The target is stage 0 sporulation protein B, a sporulation initiation phosphotransferase from Planococcus: MDVSKSVVQSLRHARHDFLNELQLIGMYLDLGQPEKAKAMIRSHAEAAVHMSRLAGLAMPITEEWLLLSKWRYPELAIQTECTAEAGIAKLDGAFAGMLEKFAETVRPQMDPFVEYVCTISIWNENDSLAMKISLNGDWQGLQLPESSLDTAVIKCGSDGMEVAVRPQMEG

The starting binder is a nanobody, numbered sequentially along its chain: EVKLVESGGGLVQPGGSLRLSCAASGSNVTFREMGWYRQTPGKQRDLVADISRRGKTNYGDSVKGRFTISRDNTKNTVYLQMNSLKPEDTAVYYCYGVSFGFRPYWGQGTQVTVSS

Backbone model:
């Protein structure tokens, strides 16, 4: 069952992560490494700002997907960079669907010895909404998933992939 | 779930050597940093060593020159070579790993005892 169907289970996951993060901050301070503690605090604060912007878009299916992604796809280390100021409700399902298809497409081709970082960028463009998926690693030969959205490959090769996703003009 | 498992602890005479290992089990988590700290009853935690994925090392002052940290990124394993051991090195040695996003993983500790 998908964790998204249990609010209590999701809150328990969040609590465990928060307690572990507090323990790491405490350890860095105890070991005389305050600059590592500061870097950790800055990283979490920046992530929280982006998730707050995402929440303001009123796109709950996409928001839920991204919130749960760190537990559903921990191997991708998904990060959200939201600079959009307005969401588009009718695109919510399509954006979430594309994210799911992308994650399931890359999972079987992942190298277990590569540290992946996946960045999901969301911004307003021409009174609409655009999304970019960026992933490091070797993705030569990767077949992009089918989508109701306009998909543009910026790169897809031995040094990573970047894919831009936009609403279709007249589909 | 990911677990860190320490091994290599034990009893050794002063001047002796031990090699600790710490390996991740369970999943494909990649660590940006792995390290060791130690705890002696009644004292604060003491930094032993840490190592980045690219091999940059950092040592606590009391172990510099005697201990060497290394890692095998293909096995997600960190090693601590401990030479010229002193009774003051007696402690529980804890492994830890930090993944992308500063997510920590903790070992349960292994006892090192240095005595005649």
């Amino acid at each position: 069952m998908d964790v998204s169907k249990s609010v209590v289970q999701s809150l328990r996951h969040a609590r465990h992560d928060f307690l572990n993060e507090l323990q790491l901050i405490g350890m860095y301070l105890d070991l005389g490494q305050p600059e590592k503690a500061k870097a950790m605090i800055r990283s979490h604060a920046e992530a929280a700002v982006h998730m707050s912007r995402l929440a303001g878009l009123a796109m709950p299916i996409t928001e839920e997907w991204l919130l749960l992604s760190k537990w559903r796809y921990p191997e991708l280390a998904i990060q959200t960079e939201c600079t959009a100021e307005a969401g588009i409700a009718k695109l919510d399902g399509a954006f979430a669907g594309m994210l799911e298809k992308f994650a399931e497409t890359v999972r079987p081709q992942m190298d277990p010895f590569v540290e992946y970082v996946c960045t999901i960028s969301i911004w307003n463009e021409n009174d609409s909404l655009a999304m970019k998926i960026s992933l490091n690693g070797d993705w030569q030969g990767l077949q992009l998933p089918e989508s109701s959205l306009d998909t543009a490959v910026i790169k897809c090769g031995s040094d990573g992939m970047e894919v831009a996703v936009r609403p279709q003009m007249e589909g | 779930e990911v677990k860190l498992v320490e091994s290599g602890g034990g009893l050794v005479q002063p001047g002796g050597s031990l090699r600790l290992s710490c390996a991740a089990s369970g999943s494909n988590v990649t660590f940006r940093e792995m390290g060791w700290y130690r705890q002696t009853p009644g004292k604060q935690r003491d930094l032993v060593a840490d190592i980045s994925r690219r091999g940059k090392t950092n040592y606590g002052d009391s172990v510099k020159g005697r201990f060497t940290i290394s890692r095998d990124n293909t096995k997600n394993t960190v090693y601590l070579q401990m030479n010229s051991l002193k009774p003051e090195d007696t402690a529980v040695y804890y492994c830890y790993g930090v993944s992308f996003g500063f997510r920590p993983y903790w070992g349960q500790g292994t006892q090192v005892t240095v005595s005649s």

The site is largely helical. The target's Leu24, Met27 and Leu31 offer a nonpolar surface to the binder's framework and CDR3. Target Lys36 pairs with binder Glu33 and Asp50, while CDR3 also reaches target Met40, Ala77 and Gln79.

Structures and outcomes here are computed rather than measured, with each binding change taken from how a structure prediction model rates the variant's interface.

## Mutant 1

Y96F, F100Y and G101A leave predicted binding essentially unchanged. The pose shifts: binder residue 96 moves from target Met27 to Tyr28, Tyr100 hydrogen-bonds to the target's Ala77 backbone but leaves Gln79, and Ala101 grazes target Asn20. Gains and losses appear to balance, and the starting design remains the parent sequence.

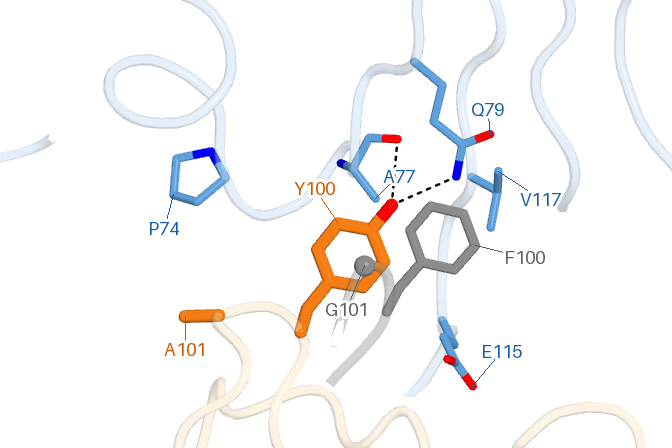
F100Y and G101A near target Ala77 and Gln79, with old side chains gray, new ones orange and target residues blue. Dashes in these pictures mark polar contacts in a single prediction; the text goes by what most predictions agree on, which may be fewer bonds.

## Mutant 2

D50R with F100L is predicted to impair binding severely, and no reliable pose emerges. Binder Asp50, in CDR2, hydrogen-bonds to target Gln33 and forms a salt bridge with Lys36, which arginine could repel. Leucine also removes the ring lying against target Ala77 and Gln79.

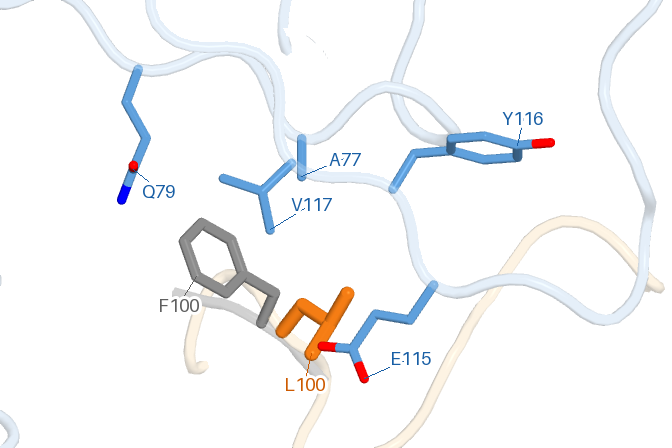
F100L, overlaid on the parent pose, near target Ala77 and Gln79.

## Mutant 3

V98W and G101H bring a large predicted loss. Binder Val98 rests against target Leu24, and Gly101 skims His44. Two added rings may crowd this part of CDR3, though the model's placement is too uncertain to show it.

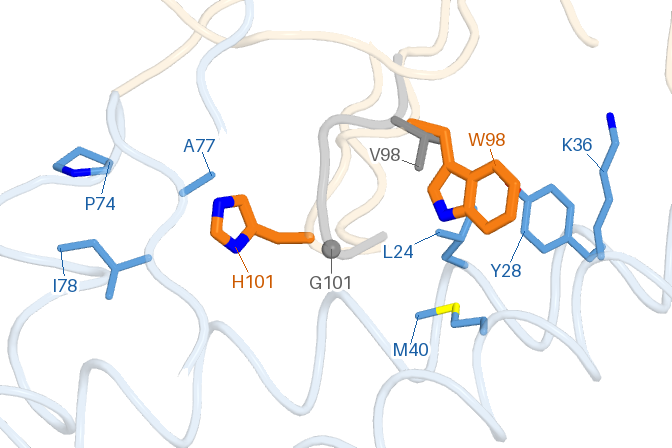
V98W and G101H, overlaid on the parent pose, near target Leu24, Met40 and Ala77.

## Mutant 4

The N28G, V98N, F100L mutant is inferior by the score and lacks a dependable pose. Glycine removes the CDR1 side chain touching target Pro112, and leucine again replaces the Phe100 ring. Polar Asn98 is probably a poor partner for the target's nonpolar Leu24.

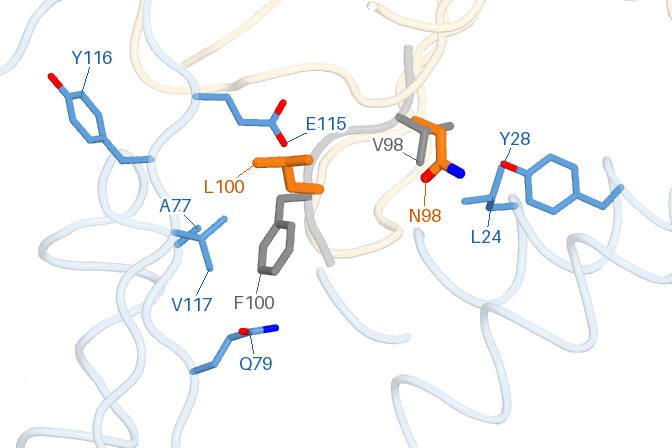
F100L and V98N, overlaid on the parent pose, near target Leu24, Ala77 and Gln79.

## Mutant 5

With D50K, Y96F and F100Y, predicted binding is much weaker and the pose unresolved. The two aromatic substitutions were tolerated alongside G101A, so suspicion falls on Lys50, which would set a positive charge beside target Lys36.

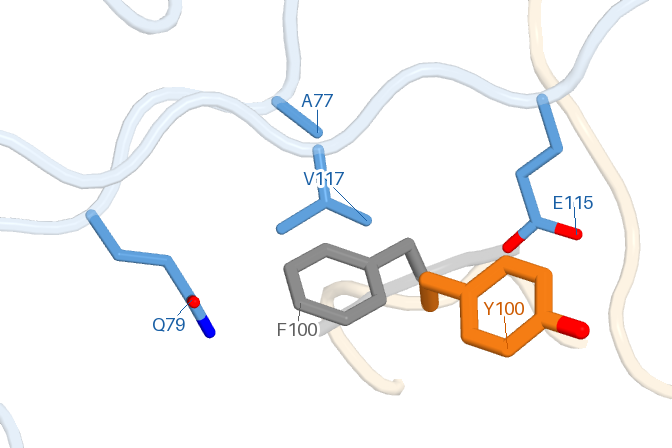
F100Y, overlaid on the parent pose, near target Ala77 and Gln79.

## Mutant 6

Y96G plus P104I is far inferior by the score, with no trustworthy placement. Glycine strips away the binder's Tyr96 contact with target Met27. Pro104 lies against target Asn20 and Leu24, and replacing it may also relax a backbone constraint that shapes CDR3.

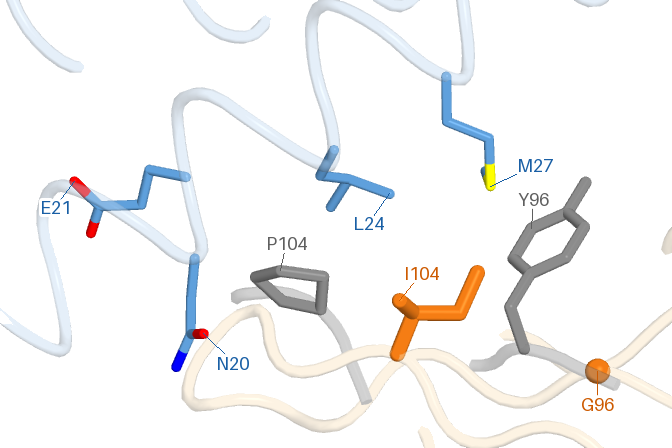
P104I and Y96G near target Asn20, Leu24 and Met27.

## Mutant 7

A large predicted loss follows N28G, D50E and F102Y. Binder residue 28 gives up the side chain that meets target Pro112, the acid facing Lys36 lengthens, and the ring against Ala39, Met40 and Ser43 gains a hydroxyl. The last two changes are conservative, and without a credible pose the cause stays open.

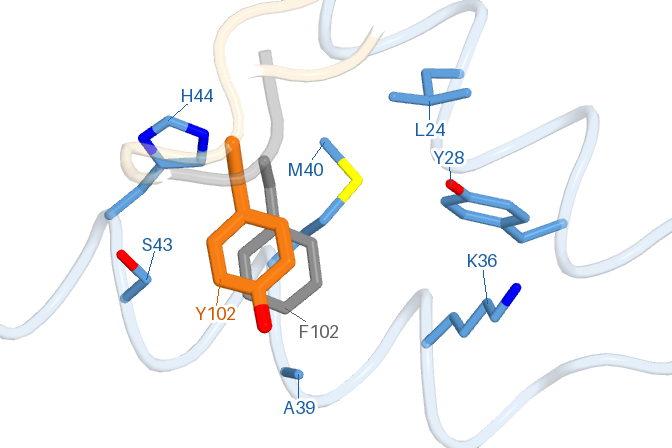
F102Y near target Ala39, Met40 and Ser43.

## Mutant 8

D50G, Y96N and F100L are predicted to impair binding sharply, leaving the pose uncertain. The binder sheds an acid that pairs with target Lys36, along with the rings that meet Met27 and Ala77. Any of these losses could contribute.

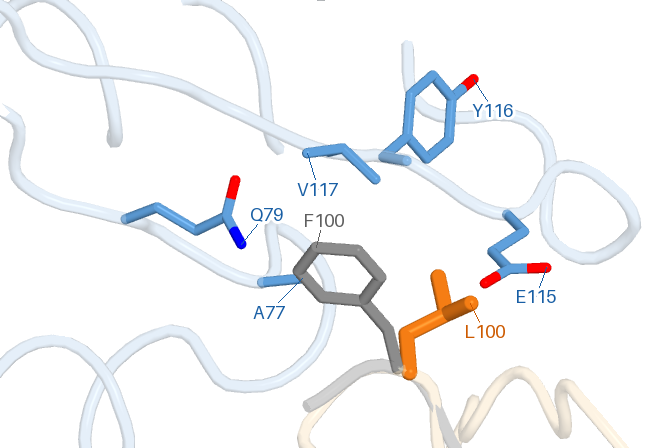
F100L, overlaid on the parent pose, near target Ala77 and Gln79.

## Mutant 9

Predicted binding is far weaker with E33V and F102P, and the model cannot settle on a pose. Valine cannot reproduce binder Glu33's salt bridge to target Lys36. Proline would cover less of target Met40 than phenylalanine does, and could distort CDR3.

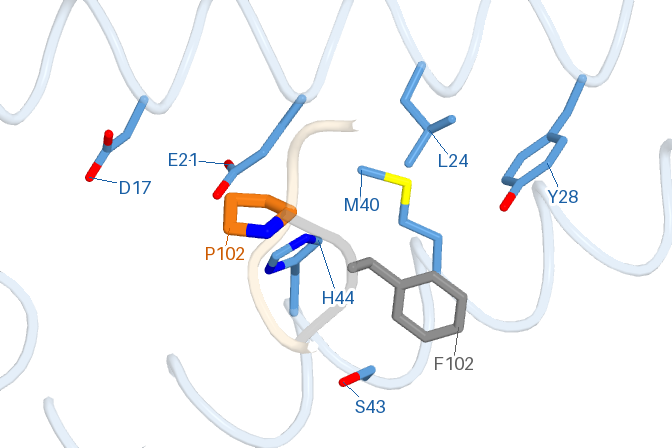
F102P, overlaid on the parent pose, near target Met40 and Ser43.

## Mutant 10

N28Q and S99G yield a predicted gain. Binder residue 28 trades its contact with target Pro112 for a light touch on Glu75, and binder Glu33 gains a hydrogen bond to target Tyr28. Residue 99 has no persistent target contact before or after, so contacts explain little, although glycine may let CDR3 adopt a more favorable shape. This mutant becomes the parent sequence.

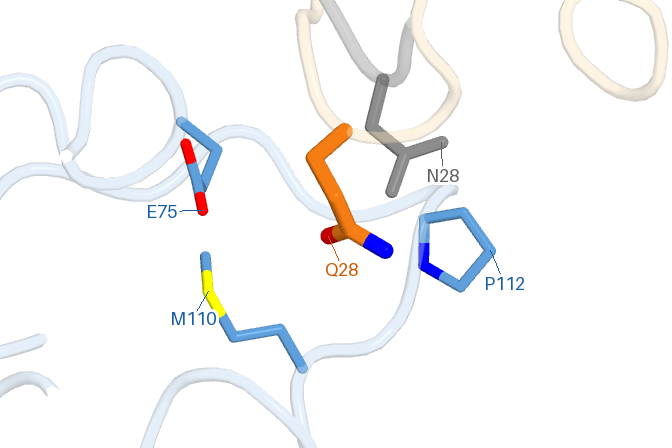
N28Q near target Glu75 and Pro112.

## Mutant 11

Against the new parent sequence, D50H with R103S is much inferior by the score and has no reliable pose. Histidine removes the negative charge facing target Lys36. Serine is probably too short to keep the hydrogen bond that binder Arg103 now makes to the target's Lys70 backbone.

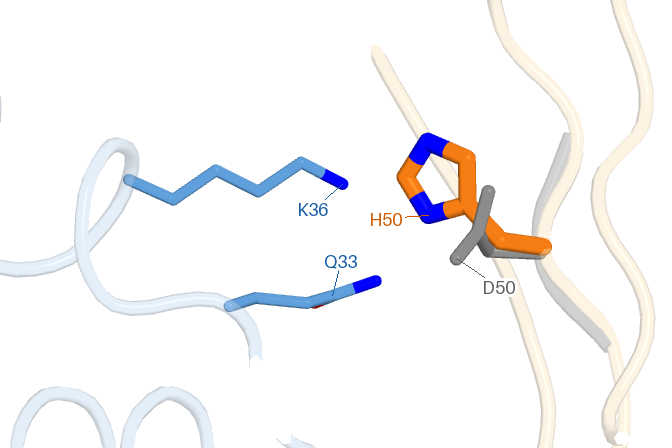
D50H, overlaid on the parent pose, near target Gln33 and Lys36.

## Mutant 12

F102V and P104K produce a large predicted loss, with placement again uncertain. Valine offers target Ala39 and Met40 less surface than phenylalanine. Lysine might pair with target Glu21, but it replaces a compact proline nestled against Asn20, Glu21 and Leu24.

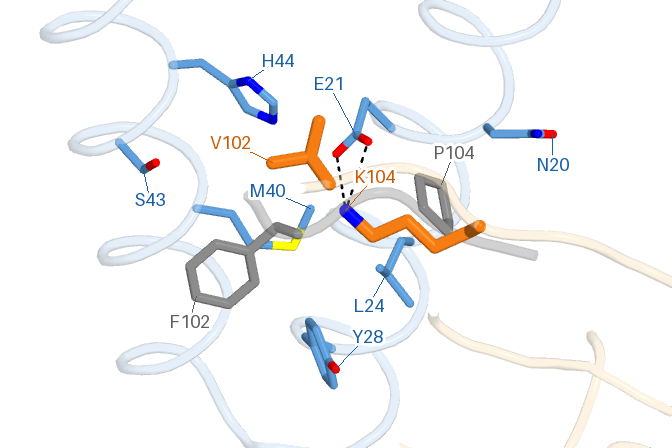
F102V and P104K near target Glu21, Leu24 and Met40.

## Mutant 13

For Q28G, F100G and R103D, predicted binding is much weaker and no convincing complex appears. Binder Gln28 has little contact to lose, whereas Phe100 covers target Ala77, Gln79 and Val117. Aspartate also cannot replace Arg103 as a side-chain donor to the target's Lys70 backbone.

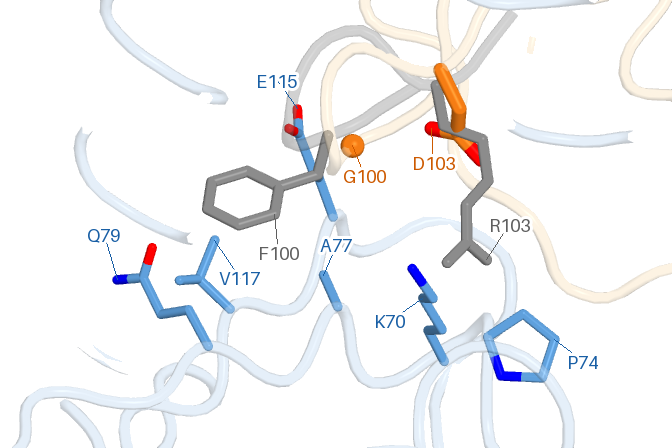
F100G and R103D, overlaid on the parent pose, near target Lys70, Ala77 and Val117.

## Mutant 14

Y96I, G101R and Y105W are predicted to improve binding. Where binder Gly101 only skimmed target His44, Arg101 forms a salt bridge with Glu46 and hydrogen-bonds to Gln79 and to both the side chain and backbone of Ser43. Its long, positive side chain plausibly drives the gain, though it is not tested alone. Binder Ile96 only brushes target Leu24 and Met27, and residue 105 still makes no lasting contact.

Elsewhere, binder Val2 and Val29 meet target Pro74, and Ser27 hydrogen-bonds to Glu75. Binder Glu33 loses its bond to target Tyr28, and Asp50 releases Gln33 and Lys36, so those links appear dispensable in this setting. All three substitutions join the parent sequence.

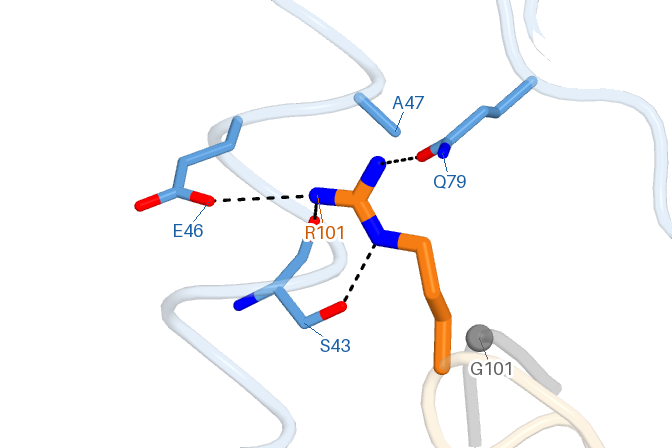
G101R near target Ser43, Glu46 and Gln79.

## Mutant 15

Q28N and G99S, which restore the starting residues, incur a large predicted loss. Binder Asn28 still grazes target Glu75 but no longer Pro112, and Ser99 stays out of steady contact. Farther away, binder Val2 leaves target Pro74, and Arg32 loses its salt bridge to Glu115, which Arg53 now touches. The pair may therefore act indirectly, by positioning the loops.

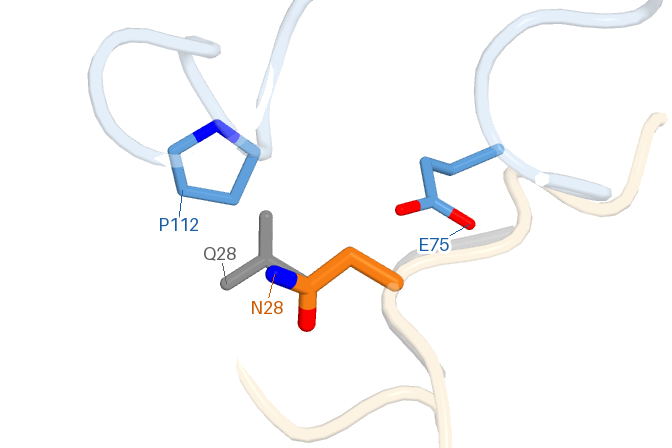
Q28N near target Glu75 and Pro112.

## Mutant 16

R101H with F102L is far inferior by the score. Binder His101 keeps a hydrogen bond to target Gln79 but loses Ser43 and Glu46, consistent with a shorter, mostly neutral side chain. Leu102 retains target Met40 but not Tyr28 or Ala39, and binder Phe100 slips off Gln79. New hydrogen bonds to target Gln23 and the Val114 backbone apparently do not compensate.

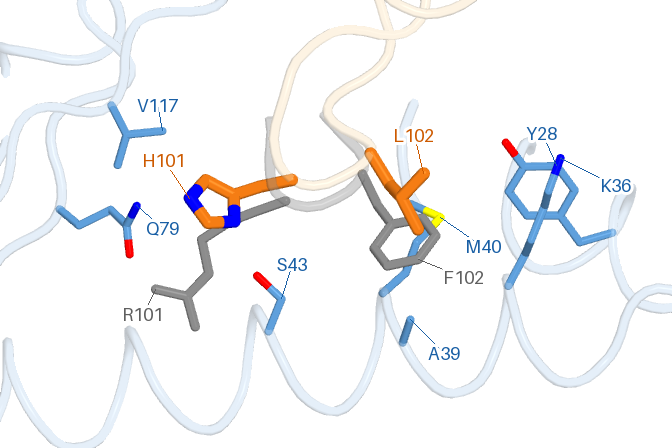
F102L and R101H near target Tyr28, Met40, Ser43 and Gln79.

## Mutant 17

R32H and R101T are predicted to impair binding heavily. Binder His32 still hydrogen-bonds to target Glu115, but the salt bridge is gone. Thr101 merely rests against target Gln79, abandoning Ser43 and Glu46. Binder Phe100 also leaves target Ala77 and Gln79, and Phe102 leaves Tyr28, suggesting that the arginines help seat neighboring residues.

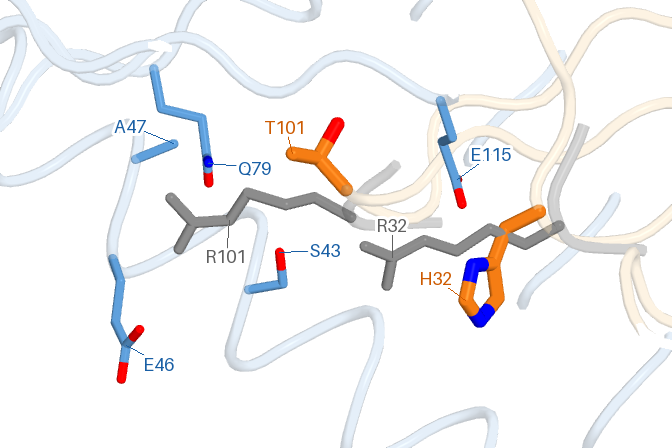
R101T and R32H near target Ser43, Glu46, Gln79 and Glu115.

## The resulting design

Mutant 14 is the best overall, carrying N28Q, Y96I, S99G, G101R and Y105W. Its predicted binding is far stronger than the starting design's, and its interface is modelled with confidence.

Its sequence is: EVKLVESGGGLVQPGGSLRLSCAASGSQVTFREMGWYRQTPGKQRDLVADISRRGKTNYGDSVKGRFTISRDNTKNTVYLQMNSLKPEDTAVYYCIGVGFRFRPWWGQGTQVTVSS

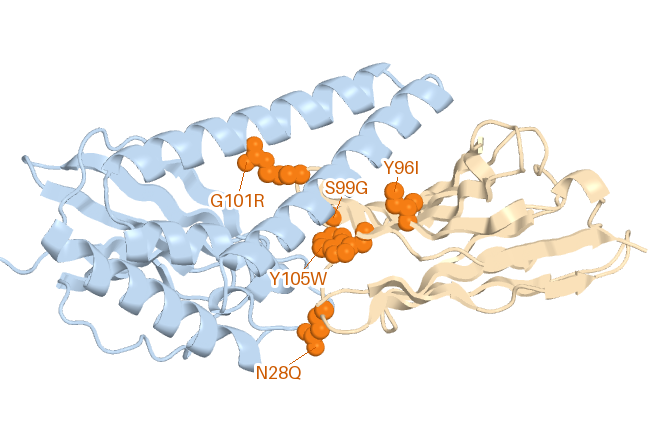
The final complex, with the target pale blue, the binder pale orange and side chains differing from the start as orange spheres.

## What the target asks of a binder

The predictions favor a nonpolar core bordered by long, positive side chains. Binder Tyr37, Leu47, Val98, Pro104 and Trp106 cover the target's Leu24, Met27 and Leu31 surface. Position 100 suits an aromatic ring against target Ala77, Gln79 and Val117, and position 102 a phenylalanine against Tyr28, Ala39 and Met40. Position 96 accommodates isoleucine as well as a ring.

Around this core, the favored design uses Arg101 for target Ser43, Glu46 and Gln79, Arg32 for Glu115, and Arg103 for Asp17 and the Lys70 backbone. Binder Gln28 and Gly99 are favored as a pair despite little direct contact.

The predictions disfavor shortening these arginines, shrinking either phenylalanine, replacing Pro104, or putting a bulky or polar residue at 98. Retaining Asp50 is prudent, although its link to target Lys36 is absent from the final model. Because every mutant combines substitutions, each single-position preference remains an inference.